Student: The target is a DUF6950 domain-containing protein from Bradyrhizobium, and the sequence shown may be only one domain of it.
Target sequence: MAGAGVSLADYLDRAAAGRFRYGVLDCCTLMADWLCAQGLCDVMADRRGTYATMAAYKTAIRSEGGMLASCRARFAAAGLVETCDPQPGDVALVLAPIGRRRDGRLVSAPTGAICLAGGLRAIVTSDQGVMAFALPVVAAWSLPHG
Starting binder: QSPFAEDVDITQEPGESPAEAVLRFPREVSAPALLEEFLAFSGLSFLQTAIVEEGPDGTVTVTLRRRADASPDDLASFLARIRKARR
All the structures and binding outcomes we discuss are computed by a model; none has been measured.

Student: Take the variant A31N plus L44G. The binder's A31, in helix 1, packs against the target's F133, and its L44, in a loop, packs against the target's Q128. How would the pair change the interaction with the target?

Tutor: It is predicted to weaken it. The model doesn't settle on a reliable placement, so there are no new contacts to read. Glycine has no side chain to cover Q128, and asparagine puts a polar group where a small apolar one faced F133. Either could contribute, but the pair can't be separated. The starting design remains the incumbent.

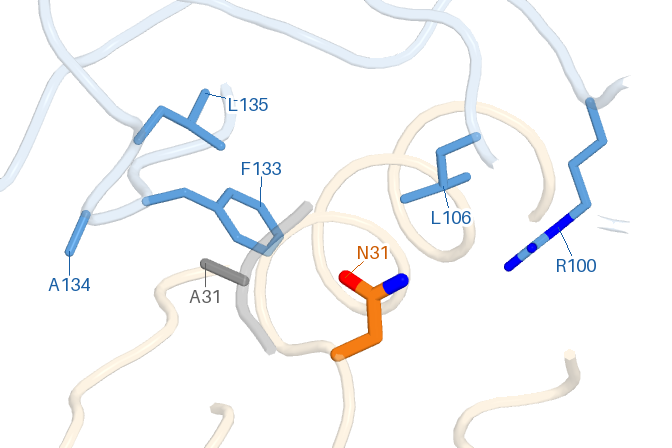
A31N on the binder, old side chain gray and new one orange, laid onto the earlier design's pose, with target residues R100, L106, F133, A134 and L135 in blue. Dashes in these pictures mark polar contacts in a single prediction; only those that persist from model to model count as bonds in the text.

Student: Next, L35S alone. L35 is also in helix 1 and touches the target's P97, I123, F133 and L135. Would serine leave the binder binding any differently from the incumbent?

Tutor: Yes, much more strongly, by prediction. S35 packs on the target's F133 and A134, and its side chain hydrogen-bonds to the backbone of A134. Nearby, the binder's L39 now reaches I123. A likely reason is that a small polar side chain can sit close to the target here and satisfy a backbone polar group, which leucine cannot. L35S is carried forward.

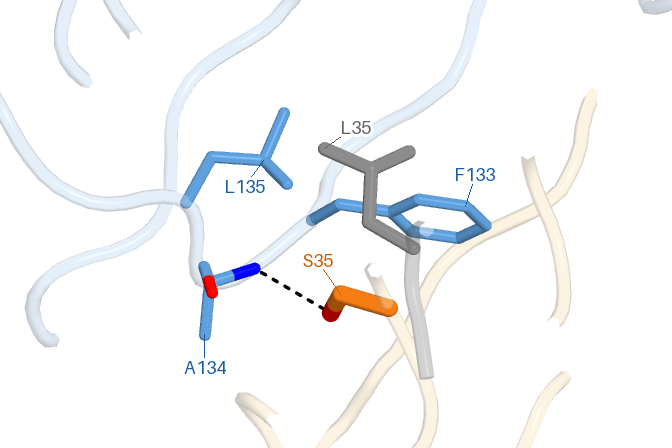
L35S, with the old binder laid onto the new pose, near target residues F133, A134 and L135.

Student: Now F38V with T49S. The binder's F38, in helix 1, packs on the target's M131 and F133. T49, in strand 3, only grazes A16 and V130. Does this variant compromise binding relative to the incumbent?

Tutor: Yes, severely, according to the prediction. No dependable pose emerges, so the new contacts can't be described. Valine is smaller than phenylalanine and has no aromatic ring, so it probably covers M131 and F133 less well. T49S is the milder change, but nothing here tests it separately. The incumbent stays.

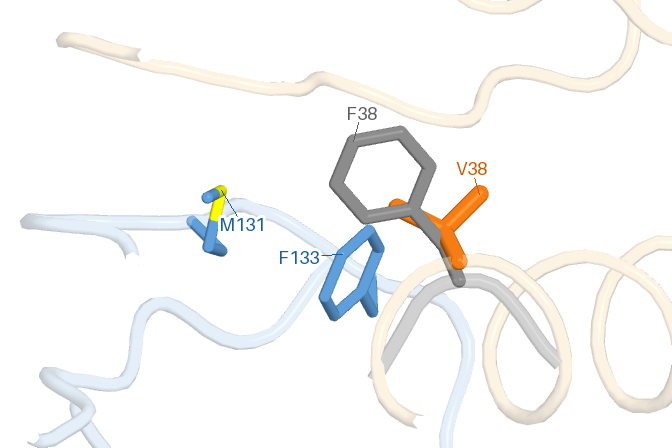
F38V in helix 1, near target residues M131 and F133.

Student: What about Q1M with L44R? Q1 has no steady contact with the target. L44 packs on the target's Q128, and its backbone hydrogen-bonds with that of D127. Does this variant gain or lose affinity?

Tutor: It is predicted to gain affinity. M1 still touches nothing, while R44 forms a salt bridge with the target's D127 and a hydrogen bond to T125. The binder's L39 and L47 also pick up M131, though some backbone hydrogen bonds to Q128 disappear. The opposite charges of R44 and D127 are the likeliest reason. Both substitutions are carried forward.

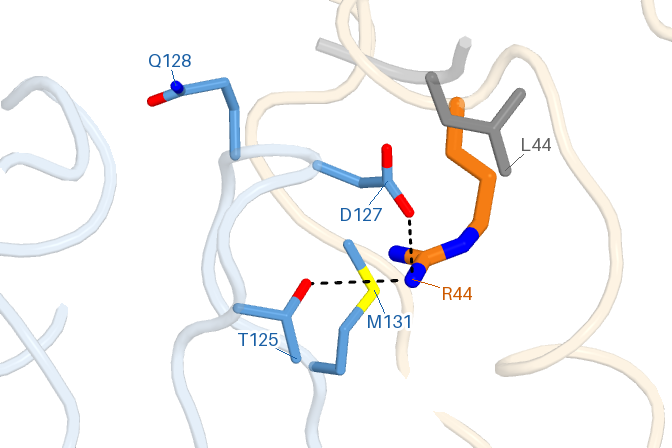
L44R in the binder loop, near target residues T125, D127, Q128 and M131.

Student: Here is a statement to judge: E53Q would impair recognition of the target. E53 is in strand 3 and has no steady target contact.

Tutor: Not true, as far as the model can tell; predicted recognition stays about the same. Q53 makes no steady contact either, so losing the charge probably matters little at a position this far from the target. The substitution isn't adopted.

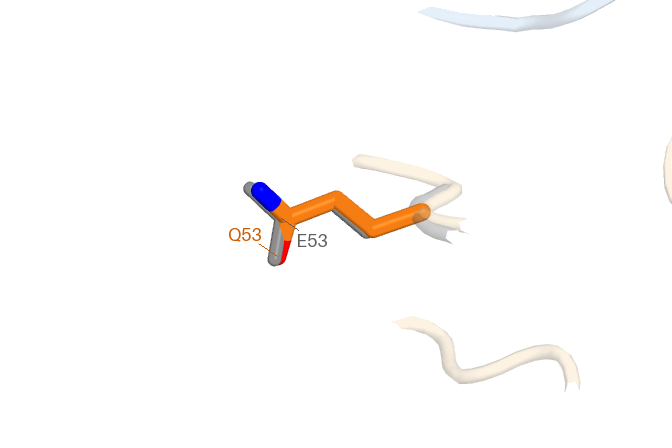
E53Q in strand 3, with no target residue close enough to be drawn.

Student: Consider R44D with S45H. R44 holds the target's D127 and T125, and the backbone of S45 hydrogen-bonds with that of D127. Does the variant retain, exceed or fall short of the incumbent's binding?

Tutor: It falls short, by prediction. D44 only skims D127. H45 keeps the backbone pairing and adds hydrogen bonds to the target's R19 and to the backbone of S126, yet the variant still ranks lower. The likely problem is that aspartate sets a negative charge beside the negative D127. The incumbent is unchanged.

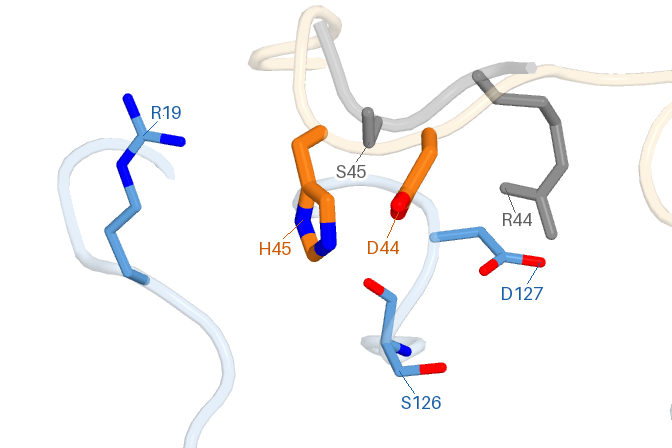
R44D and S45H, with the old binder laid onto the new pose, near target residues R19, S126 and D127.

Student: Then P32Q with I51T. P32, in helix 1, packs on the target's A134, and I51, in strand 3, packs on A132. How would these change the interaction?

Tutor: They are predicted to strengthen it. Q32 now packs on the target's P136, and T51 still packs on A132. Elsewhere, the side chain of the binder's R67 hydrogen-bonds to the backbone of A16 and A17. Those added bonds may help, but the contacts don't show which substitution matters. Both are carried forward.

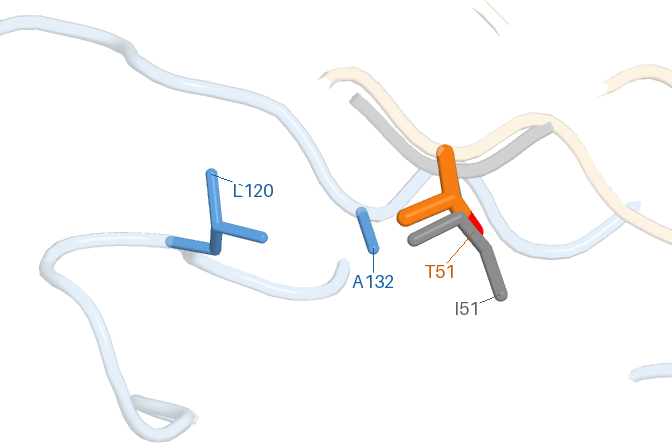
I51T in strand 3, near target residues L120 and A132.

Student: Back to position 31, this time with A31D alone. A31 now just brushes the target's A134. Would aspartate leave the binder binding any differently?

Tutor: Yes, far more weakly, the model predicts. Again no trustworthy pose results. A charged side chain is probably a poor replacement for a small apolar one at this point on the helix. The incumbent keeps its alanine.

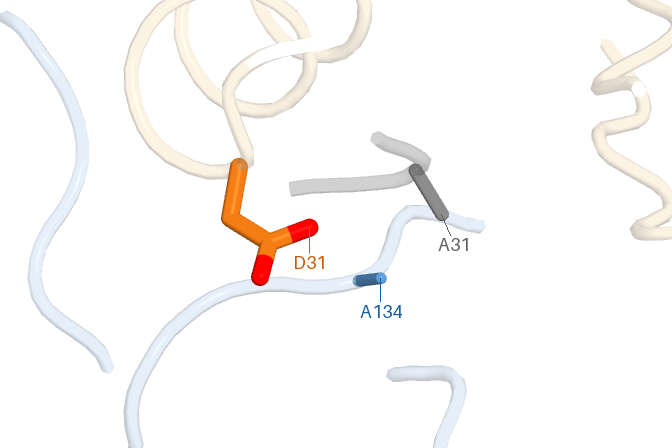
A31D, laid onto the earlier design's pose, near target residue A134.

Student: And R44W? R44 has its salt bridge with the target's D127 and its hydrogen bond to T125. Does tryptophan compromise binding?

Tutor: Yes, it's expected to. W44 packs on D127 and M131, so it isn't short of contact, but the salt bridge and the bond to T125 are gone. A neutral aromatic side chain can't answer D127's charge, which probably explains the loss. R44 stays in the incumbent.

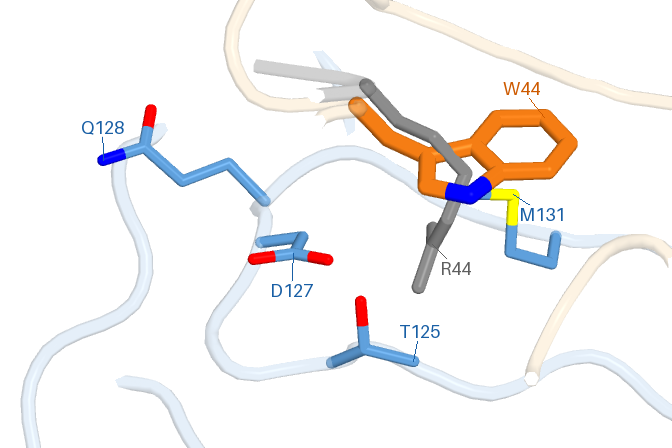
R44W in the binder loop, near target residues T125, D127, Q128 and M131.

Student: Next is Q48V. Q48, in strand 3, packs on the target's A16, and its backbone pairs with that of V130. Does the variant gain or lose affinity?

Tutor: It loses a great deal in the prediction. Oddly, V48 keeps both of those contacts. The one listed loss is the hydrogen bond from the binder's R44 to T125, which seems too little to account for so large a drop. The contacts leave this result unexplained, and the incumbent stands.

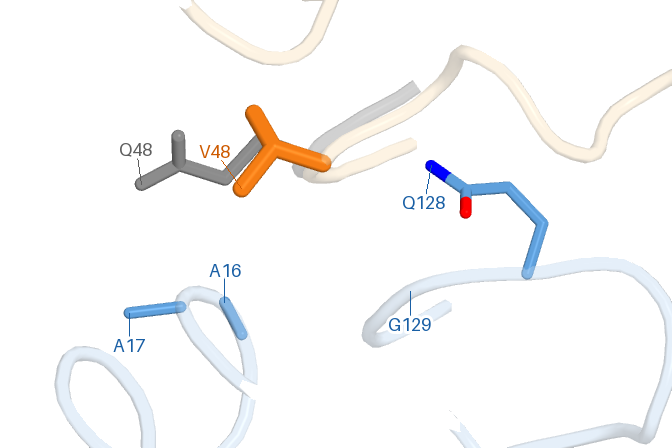
Q48V in strand 3, near target residues A16, A17, Q128 and G129.

Student: Another statement: L39A with F41L would impair recognition. L39, in helix 1, packs on the target's P97, I123, M131, F133 and L135. F41, in the loop after it, barely meets D127.

Tutor: True, by prediction; recognition would be impaired. A39 keeps only P97 and F133, while L41 still barely meets D127. Alanine is probably too small to fill the space leucine occupied among those apolar residues. F41L can't be excluded as a contributor, although its own contact hardly changes. Neither substitution is adopted.

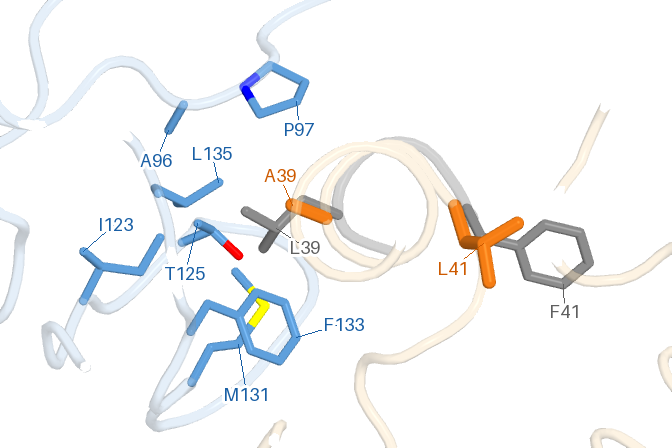
L39A and F41L, near target residues A96, P97, I123, T125, M131, F133 and L135.

Student: Now S35E with E36V. S35 packs on the target's F133, A134 and L135 and hydrogen-bonds to the backbone of A134. E36, its helix neighbor, packs on P97. Does the variant retain, exceed or fall short of the incumbent?

Tutor: It falls far short in the model's ranking. E35 keeps the hydrogen bond but loses L135, and V36 only skims P97 and L106. The whole pose shifts, and the binder's E37 loses its salt bridge with the target's R100. Glutamate may simply be too large for serine's place, but E36V could share the blame. The incumbent is kept.

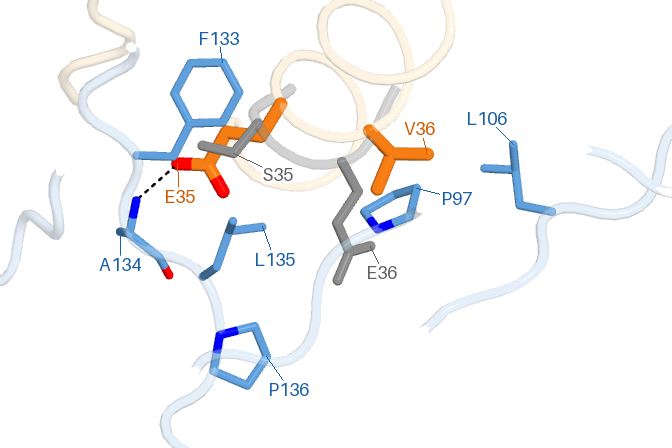
S35E and E36V in helix 1, near target residues P97, L106, F133, A134, L135 and P136.

Student: Suppose S35A replaces S35E, still with E36V. The starting contacts are the same. How would that change the interaction?

Tutor: It is predicted to weaken it greatly. This time the model offers no dependable pose. Alanine is small enough, but its side chain can't hydrogen-bond to the backbone of A134, a plausible cost. E36V is present again, so the effects remain tangled. Nothing is carried forward.

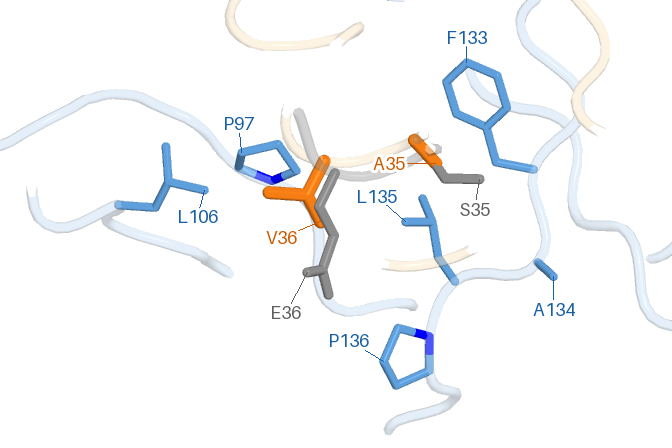
S35A and E36V in helix 1, near target residues P97, L106, F133, A134, L135 and P136.

Student: Then S35K by itself, which leaves E36 alone. Would lysine make the binder bind any differently?

Tutor: Yes, much more weakly, by prediction. K35 still packs on the target's F133 and hydrogen-bonds to the backbone of A134, but it no longer packs on A134 or L135. Around it, Q32 loses P136 and E37 loses its salt bridge with R100. Since the hydrogen bond survives, lysine's greater size is the likelier trouble. S35 remains in the incumbent.

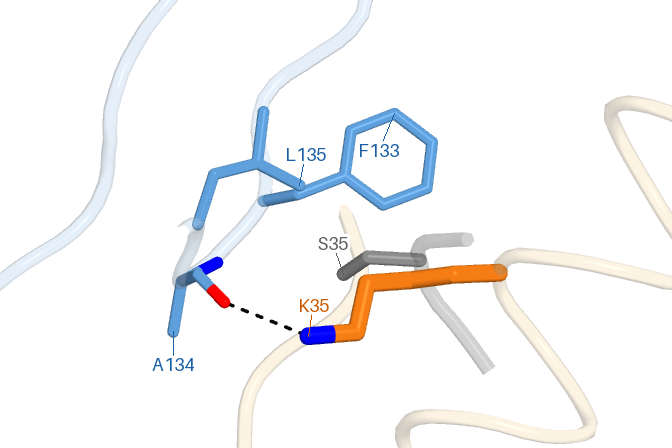
S35K in helix 1, near target residues F133, A134 and L135.

Student: Return to the loop with R44Q and S45N. R44 pairs with the target's D127 and bonds to T125; S45 pairs with D127 through its backbone and packs on Q128. Does this variant compromise binding?

Tutor: No, it's predicted to match the incumbent closely. Q44 hydrogen-bonds to Q128 and packs on it, and N45 keeps the backbone pairing while adding a backbone hydrogen bond to R19. These new polar contacts may make up for the lost salt bridge. The incumbent is still preferred, so the pair isn't carried forward.

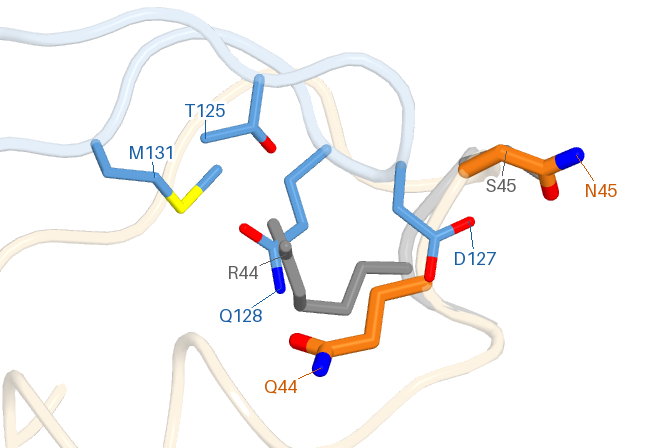
R44Q and S45N in the binder loop, near target residues T125, D127, Q128 and M131.

Student: What of E36S with L47G? E36 packs on the target's P97, and L47, in a loop, packs on M131. Does affinity rise or fall?

Tutor: It falls sharply in the prediction, with no reliable pose to inspect. Glycine has no side chain to cover M131, and serine reaches less far than glutamate. Either may matter, and the pair doesn't tell us which. Both original residues stay.

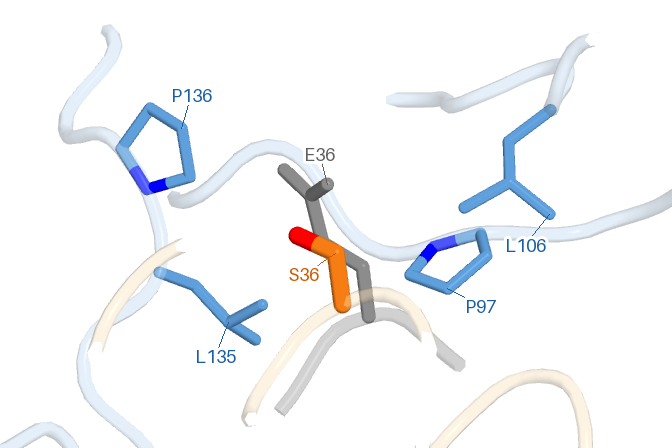
E36S in helix 1, near target residues P97, L106, L135 and P136.

Student: One more statement: Q32M with A50I would impair recognition. Q32 packs on the target's P136. A50, in strand 3, packs on M131 and F133, and its backbone pairs with V130 and A132.

Tutor: True, and the predicted impairment is large. M32 still packs on P136. I50 keeps M131 and F133 but loses the backbone pairing with V130. Isoleucine's extra bulk may disturb the fit between the strands, though Q32M hasn't been separated from it. The incumbent holds.

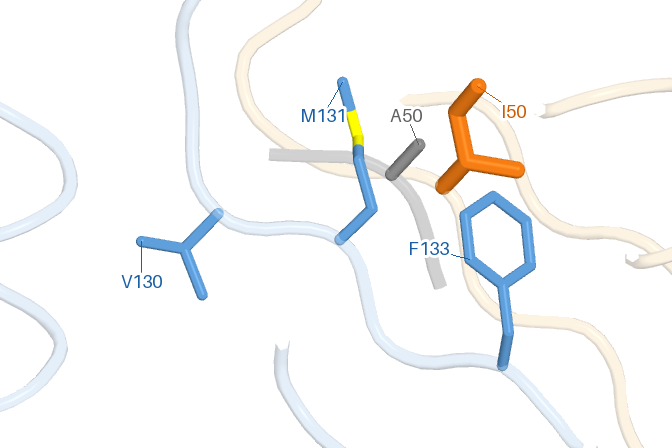
A50I in strand 3, near target residues V130, M131 and F133.

Student: And A50F with R67I? A50 has those same contacts. R67, in a loop, hydrogen-bonds through its side chain to the backbone of the target's A16, A17 and G18. How does the variant compare with the incumbent?

Tutor: It falls far short, by prediction, and no confident placement emerges. Phenylalanine is much bulkier than alanine, and isoleucine's side chain can't form R67's hydrogen bonds. Both are plausible causes, and they can't be divided here. Neither change is adopted.

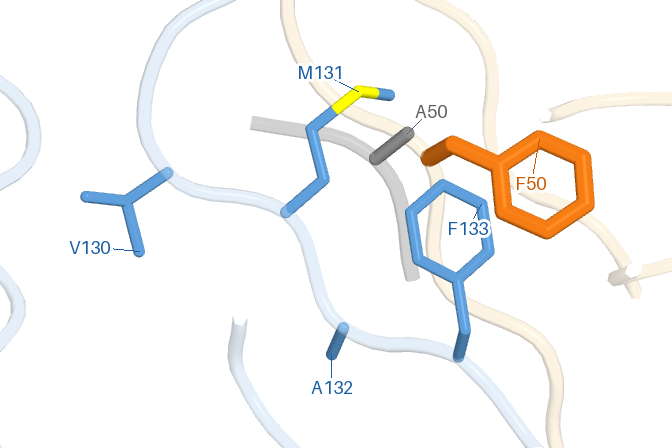
A50F in strand 3, near target residues V130, M131, A132 and F133.

Student: Finally, L39Q alone. L39 still packs on the target's P97, I123, M131, F133 and L135. How would glutamine change the interaction?

Tutor: It is predicted to weaken it. Q39 retains P97 and F133 but loses I123, M131 and L135. A polar side chain is probably a poor match for such an apolar group. L39 stays.

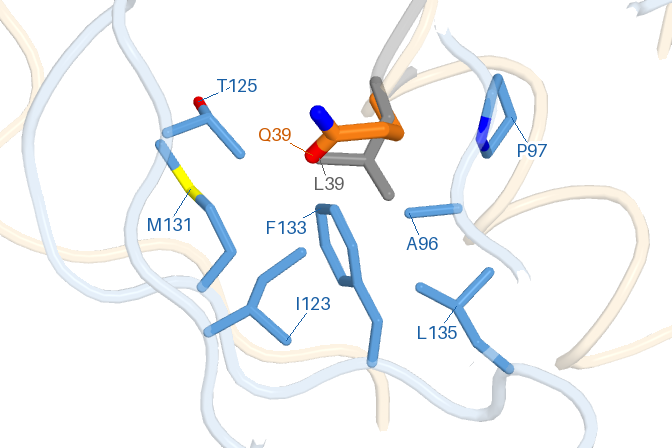
L39Q in helix 1, near target residues A96, P97, I123, T125, M131, F133 and L135.

Student: So which design is best overall?

Tutor: The incumbent carrying Q1M, P32Q, L35S, L44R and I51T, which is predicted to bind far better than the starting design.
Final binder: MSPFAEDVDITQEPGESPAEAVLRFPREVSAQALSEEFLAFSGRSFLQTATVEEGPDGTVTVTLRRRADASPDDLASFLARIRKARR

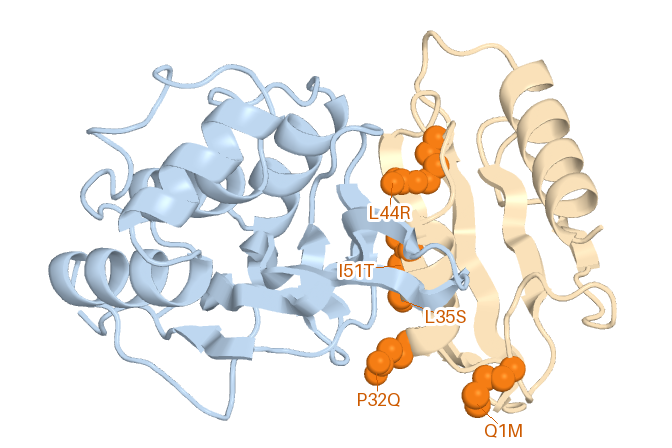
The whole final complex, target pale blue and binder pale orange, with the side chains that differ from the start shown as orange spheres.

Student: What does this target want from a binder?

Tutor: The predictions favor a helix with an apolar face, a strand paired edge to edge with the target's, and polar loops at the rim. In the helix, position 39 wants leucine, because alanine (tried with F41L) and glutamine both reach fewer of the target's apolar residues. Position 35 wants a small side chain that can hydrogen-bond to A134's backbone; leucine and lysine each do much worse. Position 31 is best left as alanine, and a charge there should be avoided. Phenylalanine at 38 looks valuable, though its one test included T49S.

In the loop, position 44 favors arginine facing D127. Glutamine may serve, at least alongside S45N, but avoid tryptophan and probably aspartate. In the strand, keep glutamine at 48, even though the contacts don't say why, and keep 50 small, since both bulkier residues fared badly, each with a partner change. Keeping E36, L47 and R67 is also the cautious choice, but their tests were all combined with other substitutions.